# A nanobody against a PqqD family protein

The site on this PqqD family protein, from an Anaerolineales bacterium, mixes hydrophobic side chains with aspartates and exposed backbone. A binder has to cover the nonpolar surface without stranding the neighboring polar groups, which need partners once they lose their water. All structures and binding effects here are computed estimates that no experiment has tested.

Target sequence: MTETTRQPQIANDLIWRLLDNNAVVVSPHVGEVRVLNGIGTVIWQLLVEKKSPAQIEDFLVANYDVSHADAQKDIQDFIKDLADRGILIWDS

Starting nanobody: QVQLQESGGGLVQAGGSLRLSCAASGSIGSLRIRTWYRQAPGKQREWVATMINADNLRYASSVEGRFTLSRDNAKNTVYLQMNSLKPEDTAVYYCNLESLSGDYWGQGTQVTVSS

In silico complex, binder last:
């Protein structure tokens, strides 16, 4: 499986909500609260809608001033950060 | 890390023009949104304009038609061209850069419009 075909999933029993268009996410691992900024919230909502990293990349390139390569790296770093906090879990 | 530097502020007569610059340096993610805010003494900070990309520019109604965003990608700089300035435009103008790694703020540049 290539990195672009791996699907991250939201952790079971994760609590999150929108507050003033910012996603507020409670890490299940340690109860840590993470507030996502505007761009982070957009990507988060796409993950909630079960978009793949490749679909998110296409969305970012279409709507923001970013290359495919740079978008791919930014998404990977974002997902890794959330996975390190137990917020996301890799499908495989 | 990321540093933002606003410049171009100053004193100008009503009806005049200024161009503000927001230069970014340091290790930035490539996904970035630049926004201008302003804060007059005794008031809350207010949104002025946002550049999402070159074709998606947003302006507060109080400045639309008078202020124009532009950019120079080679210098990693966003500009705010302010025309037909009014005394009520007097404020400290702040640049914000939003990226996936966080939000970054400059220290602000003073704009004073005399009547």
């Amino acid at each position: 499986m290539t990195e672009t075909t791996r699907q991250p999933q939201i952790a079971n029993d994760l609590i999150w909500r929108l507050l003033d268009n910012n996603a507020v996410v409670v890490s299940p691992h340690v109860g840590e609260v993470r507030v996502l900024n505007g761009i982070g919230t957009v990507i988060w909502q796409l993950l909630v809608e079960k978009k793949s990293p490749a679909q998110i990349e296409d969305f970012l390139v279409a709507n923001y001033d970013v290359s495919h390569a740079d978008a791919q790296k930014d998404i990977q770093d974002f997902i890794k950060d959330l996975a390190d906090r137990g917020i996301l879990i890799w499908d495989s | 890390q990321v540093q933002l530097q606003e410049s171009g502020g100053g004193l100008v007569q009503a009806g005049g023009s200024l161009r503000l610059s927001c230069a970014a340096s340091g290790s930035i993610g490539s996904l970035r949104i630049r926004t201008w805010y302003r804060q007059a003494p005794g008031k809350q900070r207010e949104w002025v304009a946002t550049m999402i990309n070159a074709d998606n520019l947003r302006y507060a109604s109080s400045v639309e038609g008078r202020f124009t965003l532009s950019r120079d990608n080679a210098k990693n700089t966003v500009y705010l061209q302010m025309n037909s300035l009014k005394p009520e435009d007097t404020a400290v103008y702040y640049c914000n850069l939003e990226s996936l790694s966080g939000d970054y703020w400059g220290q602000g540049t003073q704009v004073t419009v005399s009547s």

Numbering is sequential along each chain, with no antibody scheme applied. At the start, binder Leu31 in CDR1 and Leu100 in CDR3 cover a target patch formed by Ile39, Ile43, Leu60, Tyr64, Val66 and Phe78. CDR2 meets target Tyr64, and binder Glu98 hydrogen-bonds to the backbone of target Gly38 and Ile39.

Every substitution is in the binder. Each design is compared with the parent, the best sequence so far.

## The Ile39 and Tyr64 surface

In the design with leucine 31 to valine and isoleucine 33 to phenylalanine, both in CDR1, predicted recognition of the target is poorer. The parent's Leu31 reaches target Ile39, Leu60, Tyr64 and Val66, while Ile33 touches Ile39 and Tyr64. The variant has no reliable modeled placement. Valine may be too short or phenylalanine too bulky, and the parent stays.

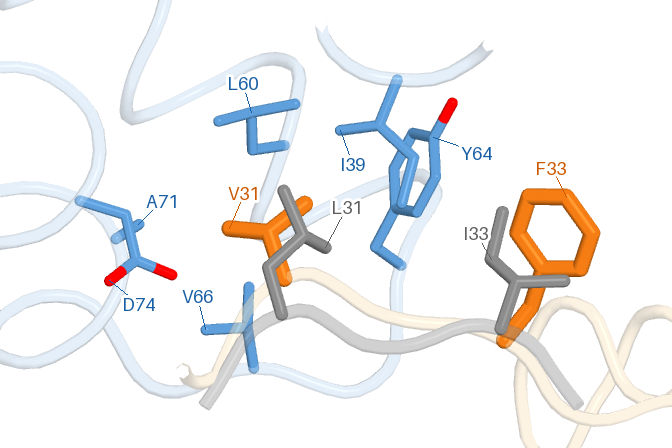
Leucine 31 to valine and isoleucine 33 to phenylalanine near target Ile39, Leu60 and Tyr64, with old side chains gray, new ones orange and target residues blue. Each close-up shows one of several predicted models, with close polar atoms joined by dashes; only those that persist from model to model count as bonds in the text.

The predicted effect of isoleucine 33 to asparagine with asparagine 53 to serine, in CDR2, is strongly positive. Asn33 keeps target Ile39 but leaves Tyr64. Ser53 stays against Tyr64 and gives up the hydrogen bond to the target's Asn63 backbone, while binder Ala54 gains a backbone bond to target Asp65. Smaller or more polar residues may let the loops settle, though CDR1 loses its bonds to target Asp74 and the contacts hardly explain so large a gain. This becomes the parent.

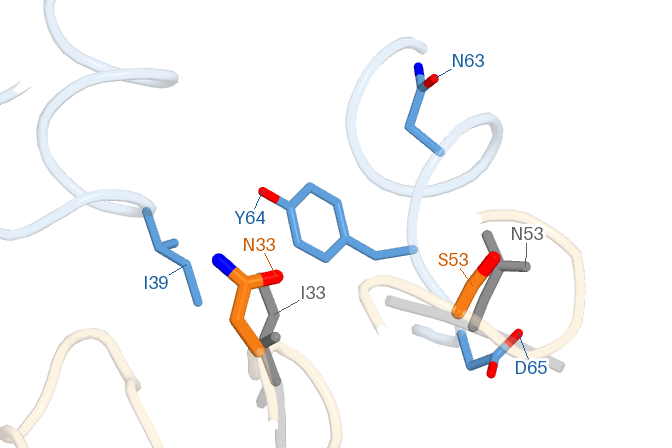
Isoleucine 33 to asparagine and asparagine 53 to serine beside target Ile39, Asn63, Tyr64 and Asp65.

## The Asn37 edge and its neighbors

For this binder, serine 99 to proline with aspartate 103 to tyrosine, both in CDR3, is predicted to hinder binding. Pro99 preserves the backbone bond to target Asn37, but Tyr103 merely rests against that residue, where aspartate made a hydrogen bond. Binder Glu98 also loses touch with target Gly38. A lost polar partner or a stiffer loop could outweigh the contacts gained elsewhere, and neither substitution is kept.

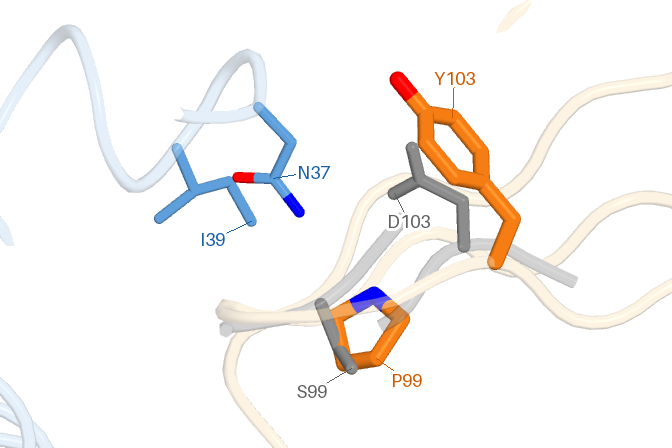
Serine 99 to proline and aspartate 103 to tyrosine beside target Asn37 and Ile39.

Note: serine 99 to glutamate with leucine 100 to asparagine is expected to weaken the complex greatly. Glu99 retains the backbone bond to target Asn37, although binder Asp103 loses its own bond there. Leu100 covers target Ile39, Ile43, Asp74 and Phe78, whereas Asn100 engages only Asp74. Its new hydrogen bond probably cannot repay the uncovered hydrophobic surface, so the parent stands.

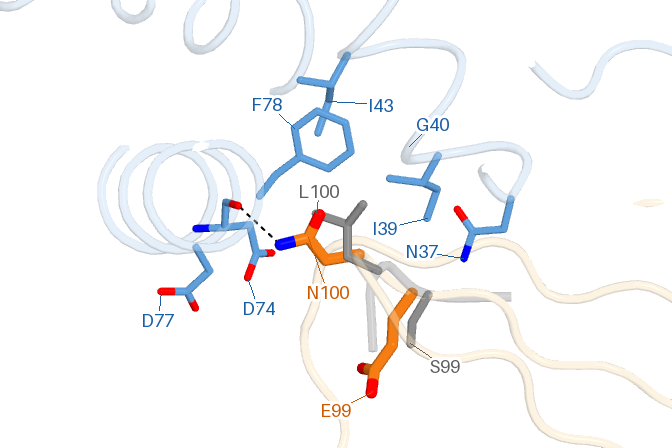
Serine 99 to glutamate and leucine 100 to asparagine among target Asn37, Ile39, Ile43, Asp74 and Phe78.

If serine 53 to phenylalanine and aspartate 103 to glycine are introduced, the predicted verdict is severe impairment. No trustworthy binding arrangement emerges. A ring may crowd the spot where serine meets target Tyr64, and glycine has no side chain to bond with target Asn37. The pair is dropped.

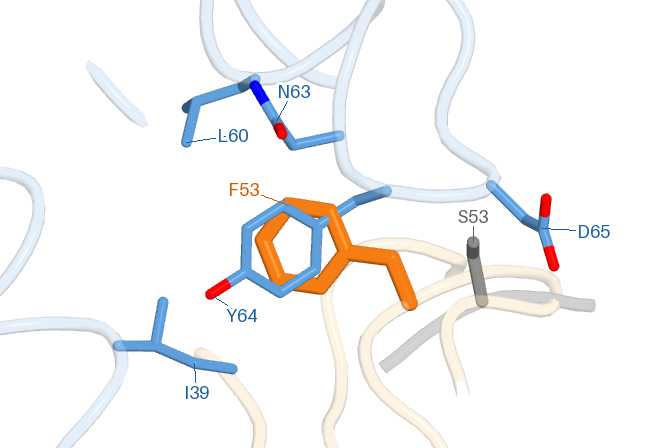
Serine 53 to phenylalanine, overlaid on the parent's pose, near target Asn63, Tyr64 and Asp65.

## The acidic rim and the patch beside it

With glycine 29 to lysine and arginine 32 to histidine in CDR1, plus isoleucine 52 to leucine in CDR2, predicted recognition is better. Lys29 brushes target Val66 and Asp70, where glycine had no lasting contact, and His32 is as peripheral as arginine was. Leu52 keeps target Tyr64 and adds a backbone-to-backbone bond with Asp65. Binder Ser53 now reaches Asp65 too, and binder Asn56 bonds to target Asn63. Closer seating of CDR2 is a plausible cause, and all three substitutions pass into the new parent.

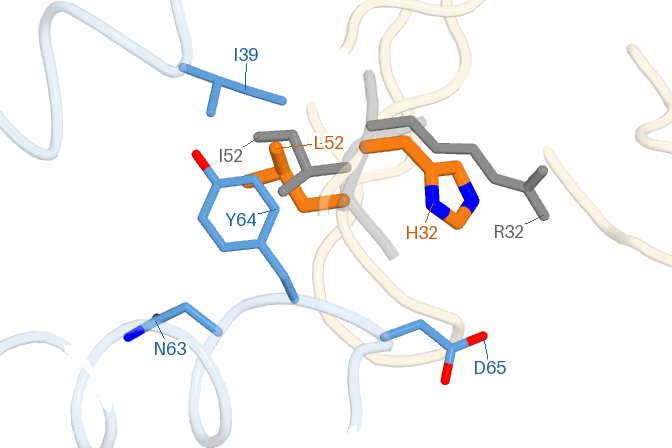
Isoleucine 52 to leucine and arginine 32 to histidine beside target Ile39, Asn63, Tyr64 and Asp65.

The computed effect of leucine 31 to glycine with leucine 100 to phenylalanine is strongly negative. In the parent these leucines share target Ile39 and Asp74 and span the hydrophobic patch. Glycine removes one side chain while phenylalanine enlarges the other, which likely spoils the fit. The model finds no dependable docking, and both leucines remain.

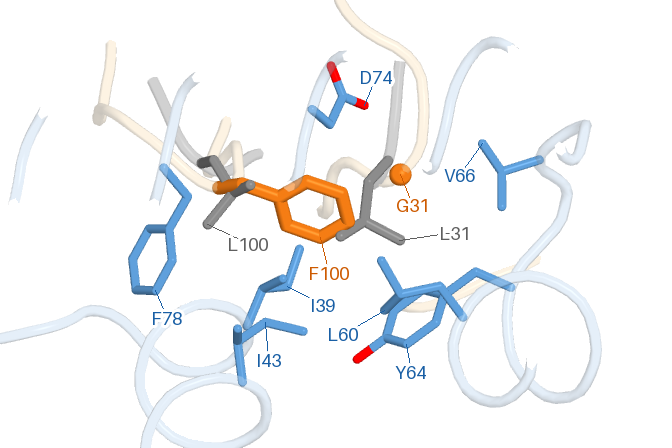
Leucine 31 to glycine and leucine 100 to phenylalanine over target Ile39, Ile43, Leu60, Tyr64 and Phe78.

Together, lysine 29 to tyrosine, serine 30 to arginine and serine 53 to threonine are predicted to hinder binding badly. The first two positions go from glancing contact to close engagement: Tyr29 lies against target Asp74 and Asp77, and Arg30 forms salt bridges with Asp70 and Asp74. Thr53 keeps serine's partners, but binder Leu52 and Asn56 lose their backbone-directed bonds to target Asp65 and Asn63. Exposed salt bridges often yield little net energy and may not offset a loosened CDR2. The parent is unchanged.

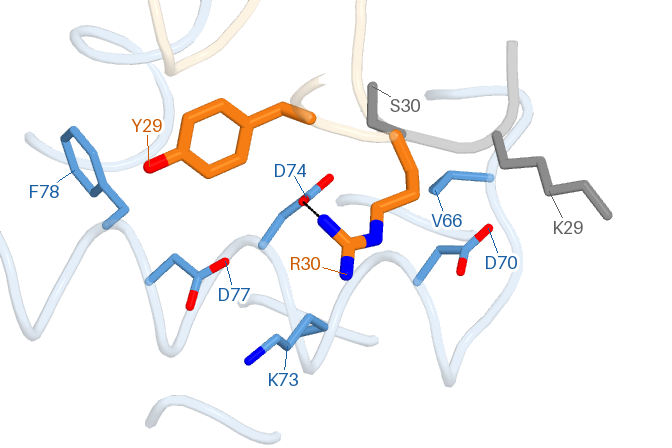
Lysine 29 to tyrosine and serine 30 to arginine facing target Asp70, Lys73, Asp74 and Asp77.

Leucine 52 to isoleucine with leucine 100 to isoleucine is expected to weaken the complex greatly. Ile100 touches the same target residues as leucine. Ile52 holds target Tyr64 but loses the backbone bond with Asp65, and binder Ser53 and Asn56 lose their links to Asp65 and the Asn63 backbone. Branching next to the backbone may distort either loop even when side-chain volume is conserved. Neither is retained.

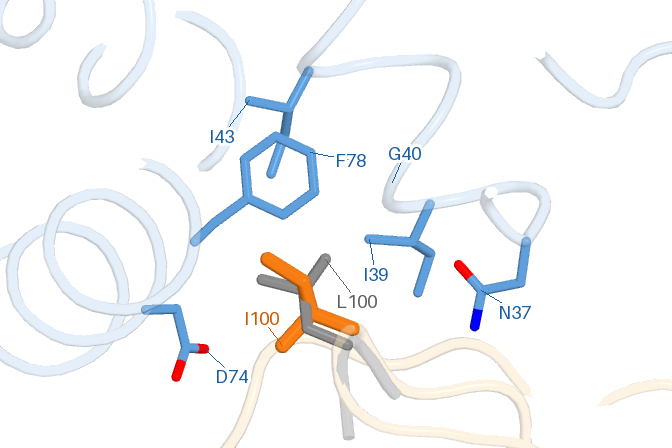
Leucine 100 to isoleucine among target Ile39, Ile43, Asp74 and Phe78.

## The helix beginning at Gly38

If asparagine 56 to phenylalanine in CDR2 and glutamate 98 to leucine in CDR3 are introduced, the forecast is severe impairment. Asn56 bonds to target Asn63, and Glu98 to the Gly38 and Ile39 backbone, where a helix start offers free amides well suited to a carboxylate. Neither replacement side chain can make such bonds, which may be why no credible complex is modeled. The parent stays.

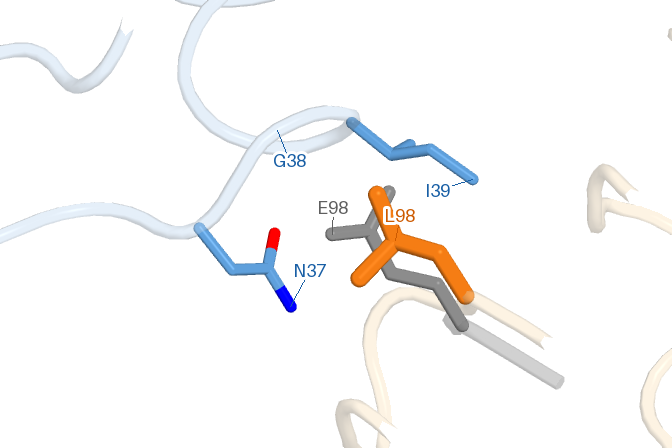
Glutamate 98 to leucine beside target Asn37, Gly38 and Ile39.

In the design with leucine 100 to phenylalanine and glycine 102 to leucine, both in CDR3, predicted recognition is poorer. Phe100 keeps target Asp74 and Phe78 but no longer reaches Ile39 or Ile43, suggesting that the ring seats less well. Leu102, like glycine, only grazes target Asn37. CDR1 gains polar contacts while binder Leu52 loses its backbone bond with target Asp65. The design is set aside.

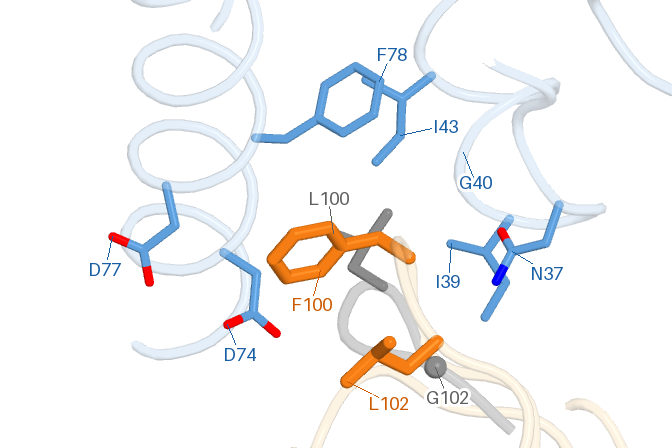
Leucine 100 to phenylalanine and glycine 102 to leucine near target Asn37, Ile39, Ile43 and Phe78.

## CDR1 and CDR2 around the Tyr64 loop

The predicted effect of histidine 32 to arginine with leucine 52 to phenylalanine is positive. The restored Arg32 remains marginal. Phe52 keeps both the contact with target Tyr64 and the backbone bond with Asp65, and may suit its aromatic neighbor better. Binder Lys29 gains a salt bridge with target Asp74 and binder Ser30 a hydrogen bond to Asp70, though binder Leu31 loses its backbone bond to Asp74. The credit cannot be divided, and this design becomes the parent.

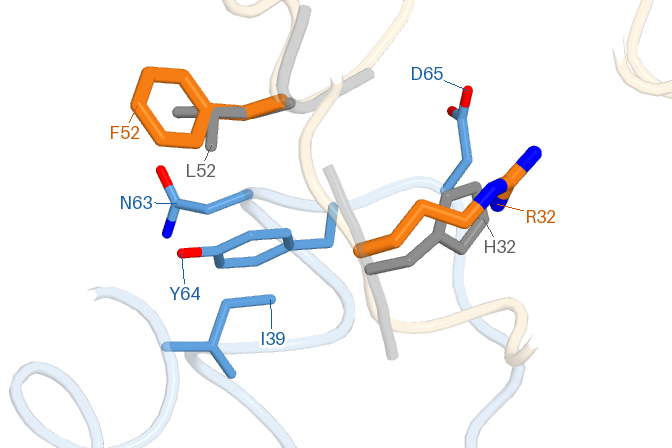
Histidine 32 to arginine and leucine 52 to phenylalanine beside target Ile39, Tyr64 and Asp65.

For this binder, combining leucine 31 to methionine, serine 53 to arginine and leucine 100 to serine is predicted to hinder binding severely. The binding position becomes uncertain. Methionine is more flexible than leucine, serine cannot cover the target's Ile43 and Phe78 as leucine does, and arginine needs far more room beside Tyr64 and Asp65. Any could contribute, and none is kept.

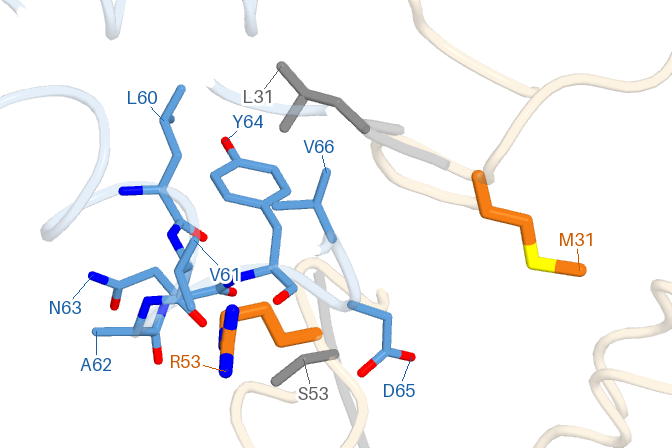
Leucine 31 to methionine and serine 53 to arginine, overlaid on the parent's pose, near target Leu60, Tyr64, Asp65 and Val66.

Note: serine 30 to arginine, asparagine 33 to isoleucine and glutamate 98 to aspartate are together expected to weaken the complex greatly. The model cannot place this variant with assurance. Arginine replaces a small hydrogen-bond partner of target Asp70, and isoleucine adds grease where Asn33 only skims Ile39 and Tyr64. Aspartate keeps the charge but may be too short to reach the helix backbone. The parent stands.

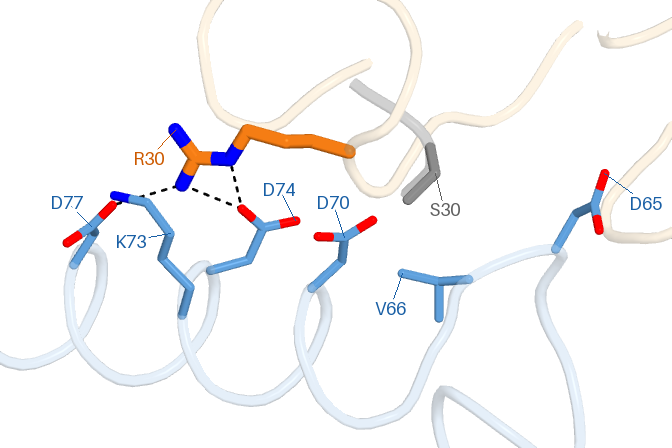
Serine 30 to arginine facing target Val66, Asp70, Lys73 and Asp74.

If phenylalanine 52 to leucine and glycine 102 to histidine are introduced, the computed verdict is impairment. Leu52 stays on target Tyr64 but loses the backbone bond with Asp65, which binder Ala54 now engages instead. His102 remains at the fringe of target Asn37. Leucine makes that bond in an earlier parent, so the loss may reflect the surrounding sequence. Both substitutions are dropped.

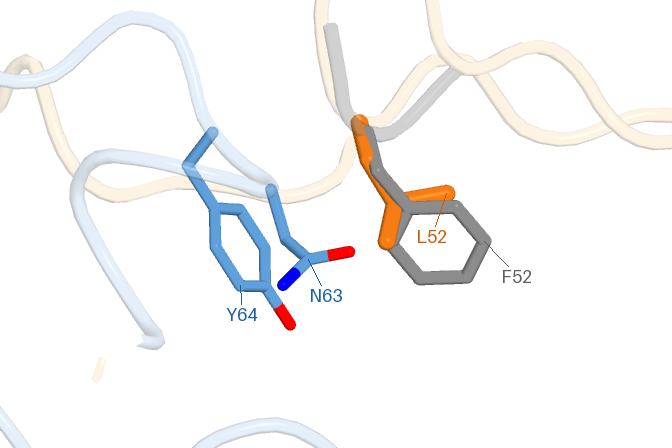
Phenylalanine 52 to leucine beside target Asn63 and Tyr64.

With lysine 29 to proline and asparagine 33 to valine, predicted recognition is poorer. Val33 sits more firmly against target Ile39 and Tyr64, but Pro29 forfeits the salt bridge with Asp74, and binder Leu31 slips off target Leu60. The lost charge or a reshaped CDR1 may outweigh the added contact. The parent remains.

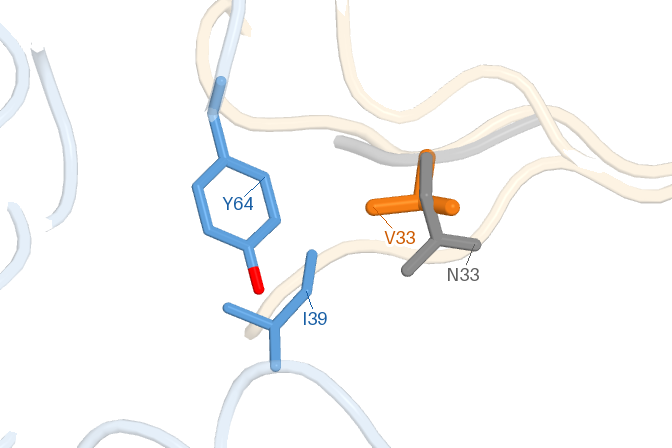
Asparagine 33 to valine beside target Ile39 and Tyr64.

The predicted effect of serine 30 to proline, arginine 32 to serine and phenylalanine 52 to leucine is negative. Pro30 trades the hydrogen bond to target Asp70 for contact with Val66, and Ser32 no longer skims Asp65. Leu52 again lacks the backbone bond with Asp65, and binder Glu98 loses its bond to target Ile39. These losses seem to outweigh new contacts from binder Asn33 and Ala54, and the design is not kept.

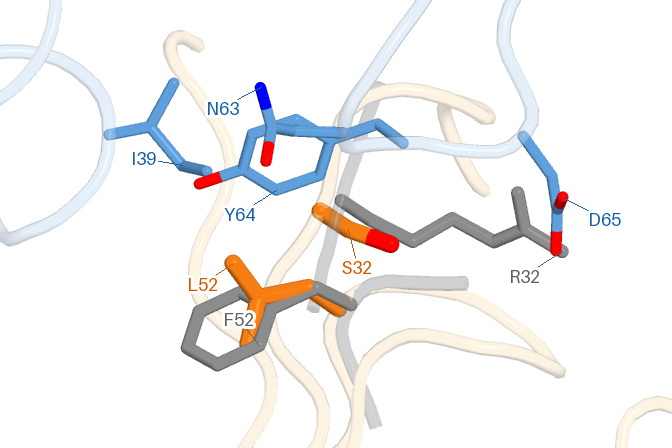
Arginine 32 to serine and phenylalanine 52 to leucine beside target Ile39, Tyr64 and Asp65.

## What the target asks of a binder

The best design overall is the parent formed by histidine 32 to arginine and leucine 52 to phenylalanine. It differs from the start at Lys29, Asn33, Phe52 and Ser53, has a confidently modeled interface, and is predicted to bind far better.

Final nanobody: QVQLQESGGGLVQAGGSLRLSCAASGSIKSLRNRTWYRQAPGKQREWVATMFSADNLRYASSVEGRFTLSRDNAKNTVYLQMNSLKPEDTAVYYCNLESLSGDYWGQGTQVTVSS

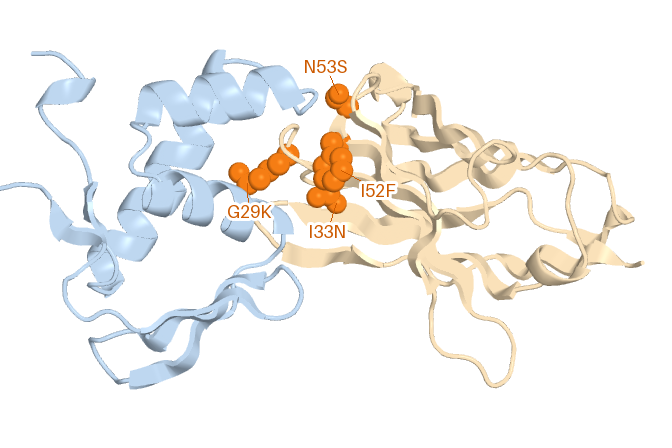
The final complex, with the target pale blue, the binder pale orange and side chains that differ from the start as orange spheres.

Every design changes several residues, so preferences at single positions are inferences. The predictions favor leucines at binder positions 31 and 100 over the target's hydrophobic patch. They favor Glu98 at the start of the Gly38 helix, with the Ser99 backbone and Asp103 bonding to target Asn37.

Along the target's Tyr64 loop, they favor aromatic Phe52 with its backbone paired to Asp65, a small Ser53, a polar Asn33 nearby, and Asn56 reaching Asn63. Binder framework residues Arg71 and Asn73 also engage Asp65. At the acidic rim, binder Lys29 and Ser30 suit target Asp74 and Asp70.

The predictions disfavor replacing either leucine, altering Glu98, adding bulk at binder positions 53 or 102, putting proline in these CDRs, and gaining rim salt bridges at the expense of CDR2's backbone hydrogen bonds.